# Replacements at the interface of a minibinder and a DUF1934 protein

The target, a DUF1934 domain-containing protein from Acidaminococcus: MTPVKITIHSETVGAGDADPATLVAFGQLTEKDGTVYVRYDESEVTGMEGTRTTLKWTEDTLTVIRHGRYEHRQQYERGRNSSFQYRTPYFTVPMTVFTRELAISRRDRAWQLRVFFDLEMDSQPNGSIRLQIEIEEEEKRGHEESTGGGRSRRRPEGH

The starting minibinder, 73 residues long: MSFPRFAERLLELFARYLREHPEDIKDESDFKKFTRSLAILGMSKKERRVFLRRVKAMYSEVARERRRRRRRR

A model of the two together, with the target as the first chain:
């Protein structure tokens, strides 16, 4: 498990304010069999305290799983619908997401997940959302990774 | 409209909850919590302020109606 910082930017397309919502959380990252998992607890700041969120992705899918006070599982896959029950402490409503774009990339010790999707609630179209999630591995002993290769730290030094 | 249509639907669902479960909401903290959660659906800070204002207005109407009914005793 690797400590990570999670930054989430969400923006509703075409609705007035162009200032996206930003959320920051801290959690743990695990990779297994080509799937990446990031898990964190929601907080009072996110309004979902008492909920544990798991972000699960491969090259072609992203799944957001919430357990606790909020309970749902929504999957993003380019060109596909995913229907689920959006369960909150106050109500449950059927939702469908249609994924227009999904781009998952890794750069250095960070992941970038971008999703553009249409939302349907109670079988009624309800707009489109751009979601961008940045997962950054927290710096520790620098890159003392055991990825093999005894990488030299030799610097151009005095001779 | 000042915020997305899914927010209008969520407002309707929350209003229904308030009418059906008046004793489950003891103060305004649940409105603030729920409103903050809408950030994951892409609502901006300004949009969430509008949402919260509308929720509070609906709660005030519901709460007044209920207090009158309960005072029949």
């Amino acid at each position: 498990m690797t400590p990570v910082k999670i930054t989430i930017h969400s923006e509703t397309v075409g609705a007035g304010d162009a200032d996206p919502a930003t959320l920051v959380a801290f959690g743990q990252l695990t990779e297994k069999d080509g799937t990446v998992y990031v898990r964190y607890d929601e907080s009072e700041v996110t309004g979902m305290e008492g909920t544990r969120t798991t972000l699960k992705w491969t090259e072609d899918t992203l799944t957001v799983i919430r357990h606790g006070r909020y309970e749902h599982r929504q999957q993003y896959e380019r060109g596909r619908n995913s229907s689920f029950q959006y369960r909150t402490p106050y109500f449950t409503v059927p939702m469908t997401v249609f994924t227009r774009e999904l781009a998952i990339s890794r750069r250095d010790r960070a992941w970038q997940l971008r999703v553009f999707f249409d939302l349907e609630m109670d079988s009624q179209p309800n707009g489109s959302i751009r979601l961008q999630i940045e997962i950054e591995e927290e710096e520790k002993r620098g890159h003392e990774e055991s990825t093999g290769g005894g990488r030299s730290r030799r610097r151009p030094e005095g001779h | 409209m000042s915020f997305p249509r899914f927010a209008e639907r969520l407002l309707e669902l929350f209003a229904r909850y308030l009418r059906e479960h008046p004793e489950d909401i003891k103060d305004e903290s649940d409105f603030k919590k729920f409103t903050r959660s809408l950030a994951i659906l892409g609502m901006s800070k300004k949009e969430r302020r509008v949402f919260l204002r509308r929720v509070k207005a609906m709660y005030s109407e519901v709460a007044r109606e209920r207090r009158r009914r309960r005072r029949r005793r």

The site centers on target Y90, F91, V93 and M121, which meet L10, L13, F14, Y17 and F34 from the binder's first two helices. Binder S37 and G42 hydrogen-bond to the backbone of target T46 and T12, respectively.

All structures and changes in binding described here are predictions, not measurements. Each round alters the baseline, the best binder so far.

## Round 1

R5F/F6N/F34I/G42Y underperforms badly in silico. No reliable pose emerges. The replacements remove aromatic rings that lay against target L119, N126, Y90 and F91, and add bulk where binder G42 bonded to target T12. Any could be responsible.

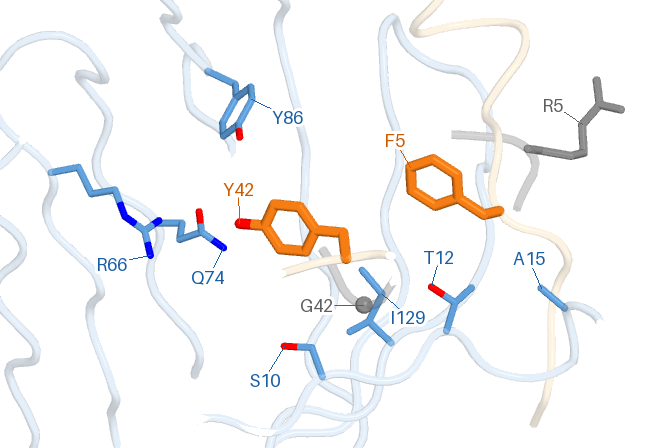
G42Y and R5F, overlaid on the earlier pose with target S10, T12 and Y86; old side chains are gray, new ones orange and target residues blue. Here and below, any dashes link polar atoms that lie close in one sampled model; a bond that most other predictions lack is treated as absent in the text.

## Round 2

With F14G/G42Q, predicted affinity is far lower, and the placement is again uncertain. Glycine gives up F14's contact with target Y90 and may weaken helix 1, while glutamine may crowd the loop beside target T12.

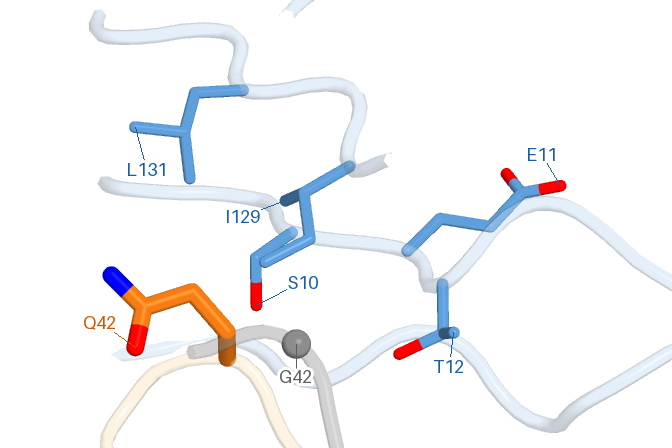
G42Q with target S10, E11 and T12.

## Round 3

F34M/A39S/I40R/K46V underperforms in silico. The pose moves: M34 keeps target Y90 but loses F91, and S39 loses target L23. Binder R40 gains a salt bridge to target E42 but sits near the positive target R66, which may offset it. V46 has no lasting contact.

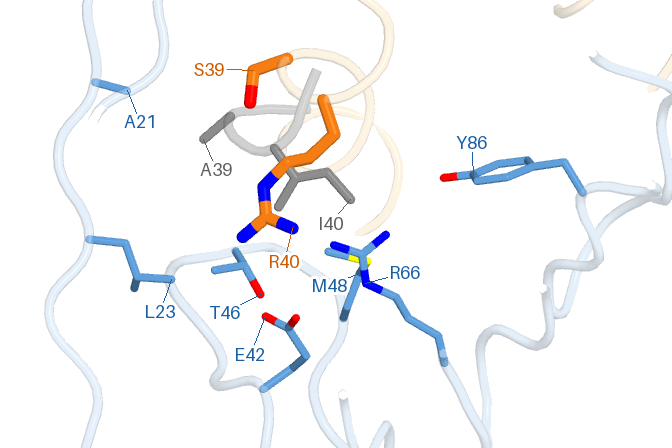
I40R and A39S with target L23, E42 and R66.

## Round 4

Predicted affinity is much lower for L13H/F34H. H13 stays against target F91 and V93 and hydrogen-bonds to D122. H34 bonds to target Y70 but leaves F91. Polar bonds may be poor payment for lost hydrophobic contact.

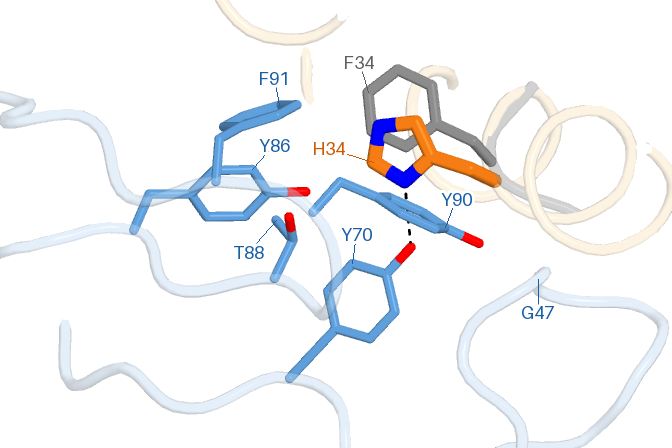
F34H with target Y70, Y90 and F91.

## Round 5

R5P/F34H also underperforms in silico. Position 5 is peripheral as either residue. Here H34 reaches both target Y90 and F91, but binder D30 loses target Y90, and the backbone-to-backbone bond from binder G42 to target T12 disappears. The shared histidine is a plausible liability.

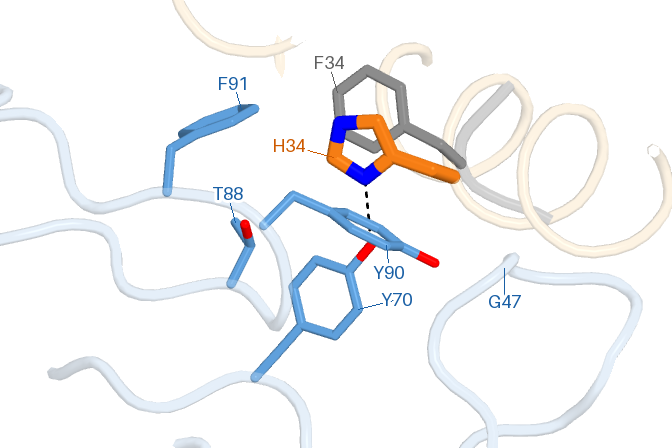
F34H with target Y70, T88, Y90 and F91.

## Round 6

L10A/F14V/L41F/E47L has lower predicted affinity. The smaller A10 only grazes target M121, V14 no longer reaches target Y90, and L47 makes no stable contact. In a shifted pose, F41 takes up target F91 and M121, formerly L10's partners, apparently without making up the loss.

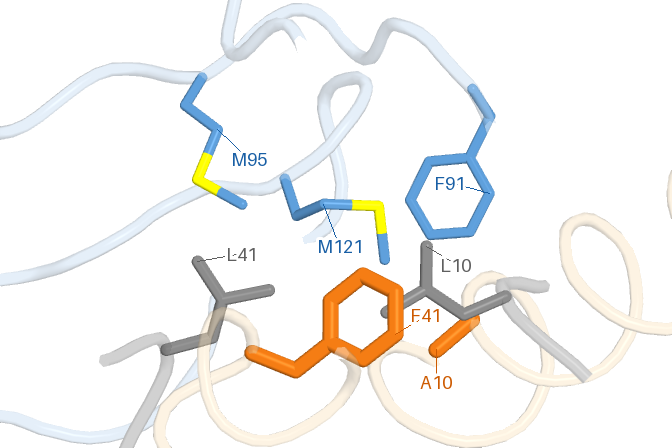
L41F and L10A with target F91, M95 and M121, the old binder overlaid on the new pose.

## Round 7

I40S/E47L outperforms the baseline in silico and is carried forward. Where I40 rested on target M48, S40 only skims M48 and Y86. L47 loses the glutamate's faint contact with target A15 and D17. Binder L41 now reaches target Y86, although G42 loses its backbone-to-backbone bond with target T12.

The smaller serine may let helix 2 settle, and removing a negative charge near target D17 may help. The contacts do not decide between these readings.

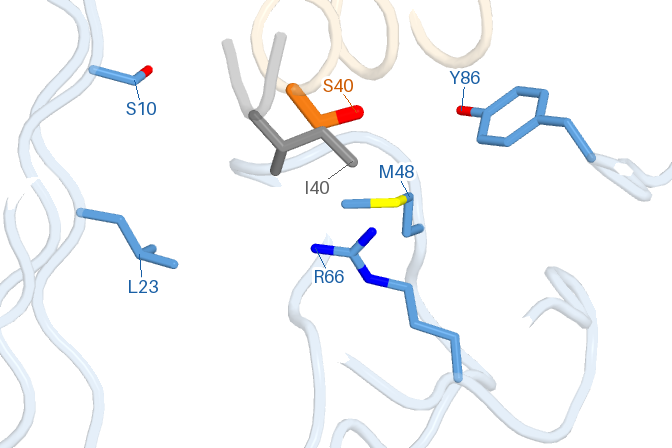
I40S with target M48, R66 and Y86.

## Round 8

For L10E/K33R/A39E/K46F, predicted affinity is far lower, with no dependable pose. The other replaced residues made only light contacts, but L10 lay against target F91 and M121. A carboxylate on that nonpolar surface is the likeliest cause, though it is not tested alone.

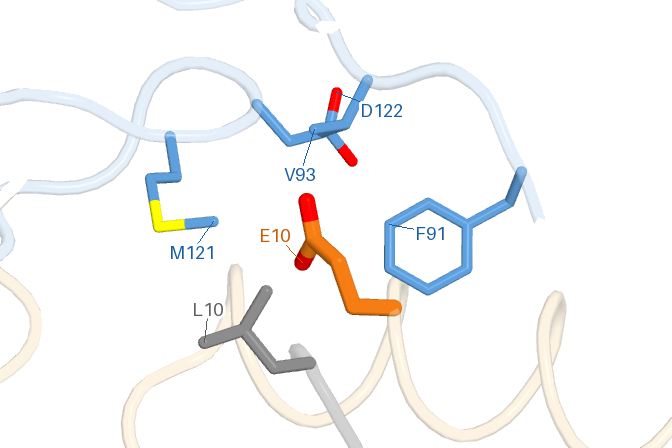
L10E with target F91, M121 and D122.

## Round 9

I25V/D30E/F31L/K46R has higher predicted affinity and becomes the baseline. D30 had only brushed target Y90. Longer by one methylene, E30 lies against that ring, hydrogen-bonds to it and forms a salt bridge with target R69.

Binder R46 meets target D17, while positions 25 and 31 stay clear of the target. The extra reach of E30 is an attractive explanation, but the replacements share the credit.

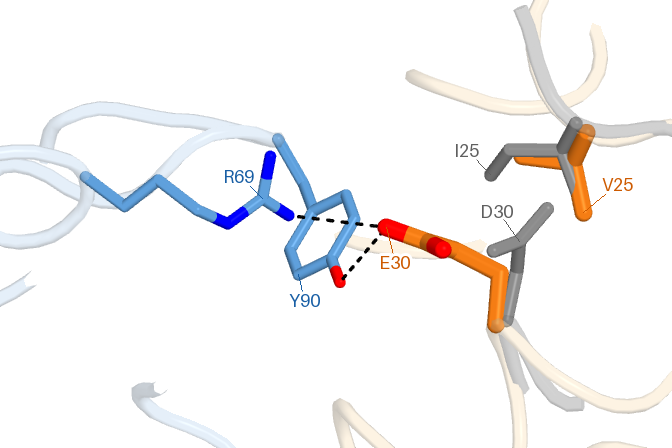
D30E and I25V with target R69 and Y90.

## Round 10

L13F/F14I/F34Y/A39Q underperforms by a wide margin in silico. I14 and Y34 keep their predecessors' partners, F13 adds target M121, and Q39 adds target L23 and a bond to the backbone of target V45. These contacts do not explain the decline.

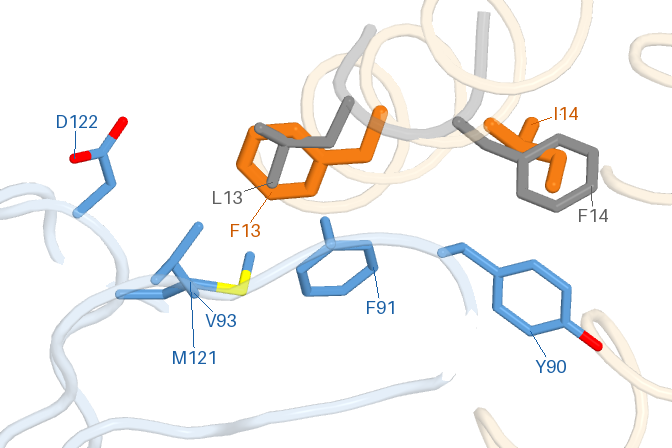
L13F and F14I with target Y90, F91, V93 and M121.

## Round 11

Predicted affinity is much lower with R9K/L13F/S37R/S40N, and no pose can be trusted. Binder S37 fitted against target G47 and Y70, hydrogen-bonding to the latter, so arginine may be too large there. F13 and N40 also add bulk, and K9 alters the partner of target D122.

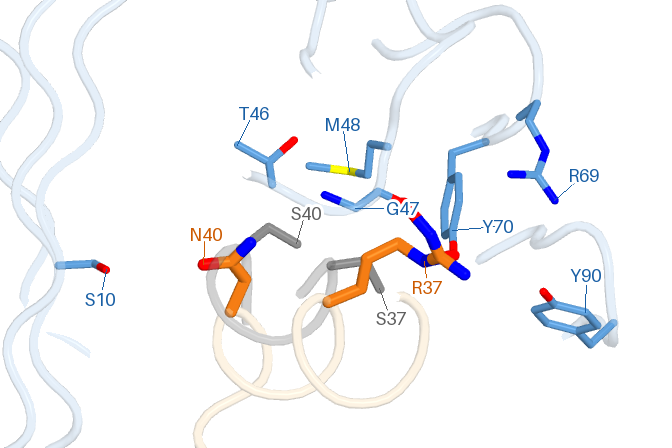
S37R and S40N with target T46, G47, M48 and Y70.

## Round 12

R5P/L13H performs about level with the baseline in silico and is not retained. P5 just grazes target Q124. H13 preserves leucine's contacts with target F91 and V93 and bonds to D122. Both replacements appear tolerated, which points to F34H in rounds 4 and 5, although the baseline has since changed.

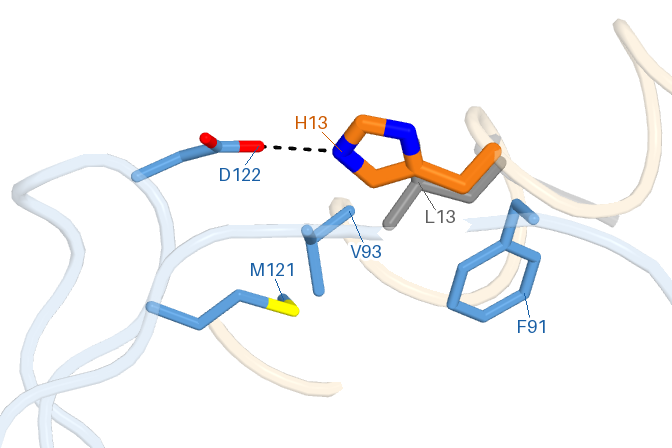
L13H with target F91, V93 and D122.

## Round 13

L13H/S29R leaves predicted affinity essentially unchanged, so the baseline stands. H13 repeats its bond to target D122, and R29 forms a salt bridge with target E44 where serine had no contact. Such bonds may only repay the cost of displacing water.

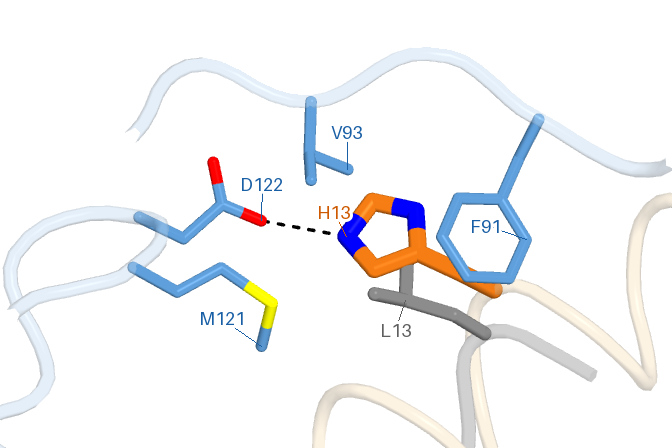
L13H with target V93, M121 and D122.

## Round 14

F34L/R36N underperforms in silico. L34 still meets target Y90 and F91, but without an aromatic face. N36 bonds to the backbone of target V45, giving up arginine's salt bridge and backbone bond to target E44. Either loss could matter.

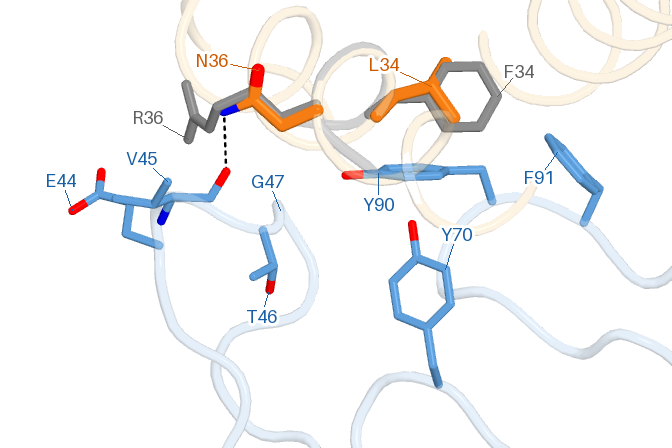
R36N and F34L with target E44, V45, Y90 and F91.

## Round 15

F6Y/L13F/L41M/M43E has far lower predicted affinity. Y6 adds a hydrogen bond to target T12, M41 keeps target Y86 and M95, and E43 remains marginal. F13 extends to target D122, while binder R9 loses target M121. The contacts offer no clear cause, but L13F recurs from rounds 10 and 11, suggesting that its ring fits poorly.

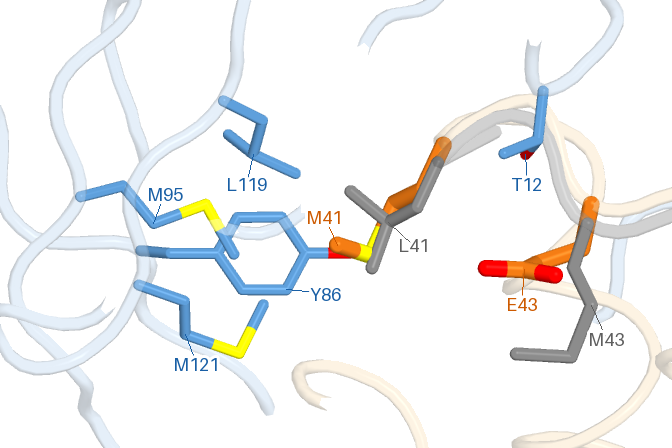
L41M and M43E with target T12, Y86 and M95.

## Round 16

R9H/K45S matches the baseline in silico and is not kept. H9 trades arginine's salt bridge to target D122 for a hydrogen bond and stays against target M121, so a full charge seems dispensable. Position 45 is peripheral before and after.

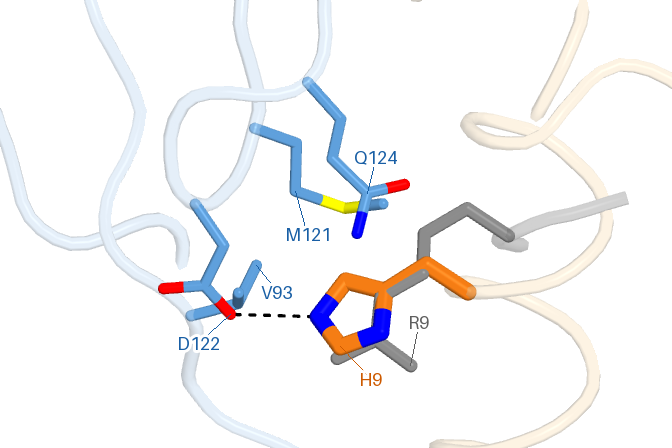
R9H with target M121, D122 and Q124.

## The resulting design

The best design comes from round 9 and carries I25V/D30E/F31L/I40S/K46R/E47L. It outperforms the start in silico, with a confidently modelled interface.

Its sequence: MSFPRFAERLLELFARYLREHPEDVKDESELKKFTRSLASLGMSKRLRRVFLRRVKAMYSEVARERRRRRRRR

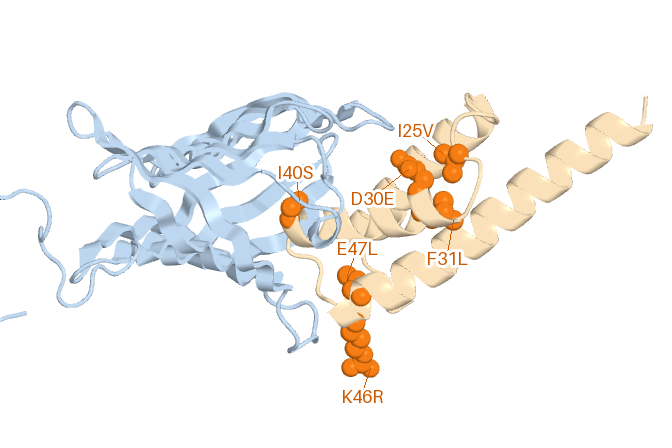
The final complex, with the target pale blue, the binder pale orange and side chains that differ from the start as orange spheres.

## What the target asks of a binder

The predictions favor a hydrophobic core of binder F6, L10, L13, F14, Y17 and F34 against target Y90, F91, V93 and M121, with binder L41 on target Y86 and M95. Every variant that replaces F34 underperforms in silico, as does every one with phenylalanine at 13, where leucine or histidine is accommodated.

Around this core, they favor glutamate at binder position 30 for target R69 and Y90, arginine at 36 for target E44, and arginine or histidine at 9 for target D122. The best design also has arginine at 46 and no negative charge at 47, near target D17, and small residues at 37, 40 and 42.

The changes to avoid are enlarging those small residues, shrinking L10 or F14, and placing a charge at 10. These preferences are inferred from combined replacements, and added contacts alone do not ensure higher predicted affinity.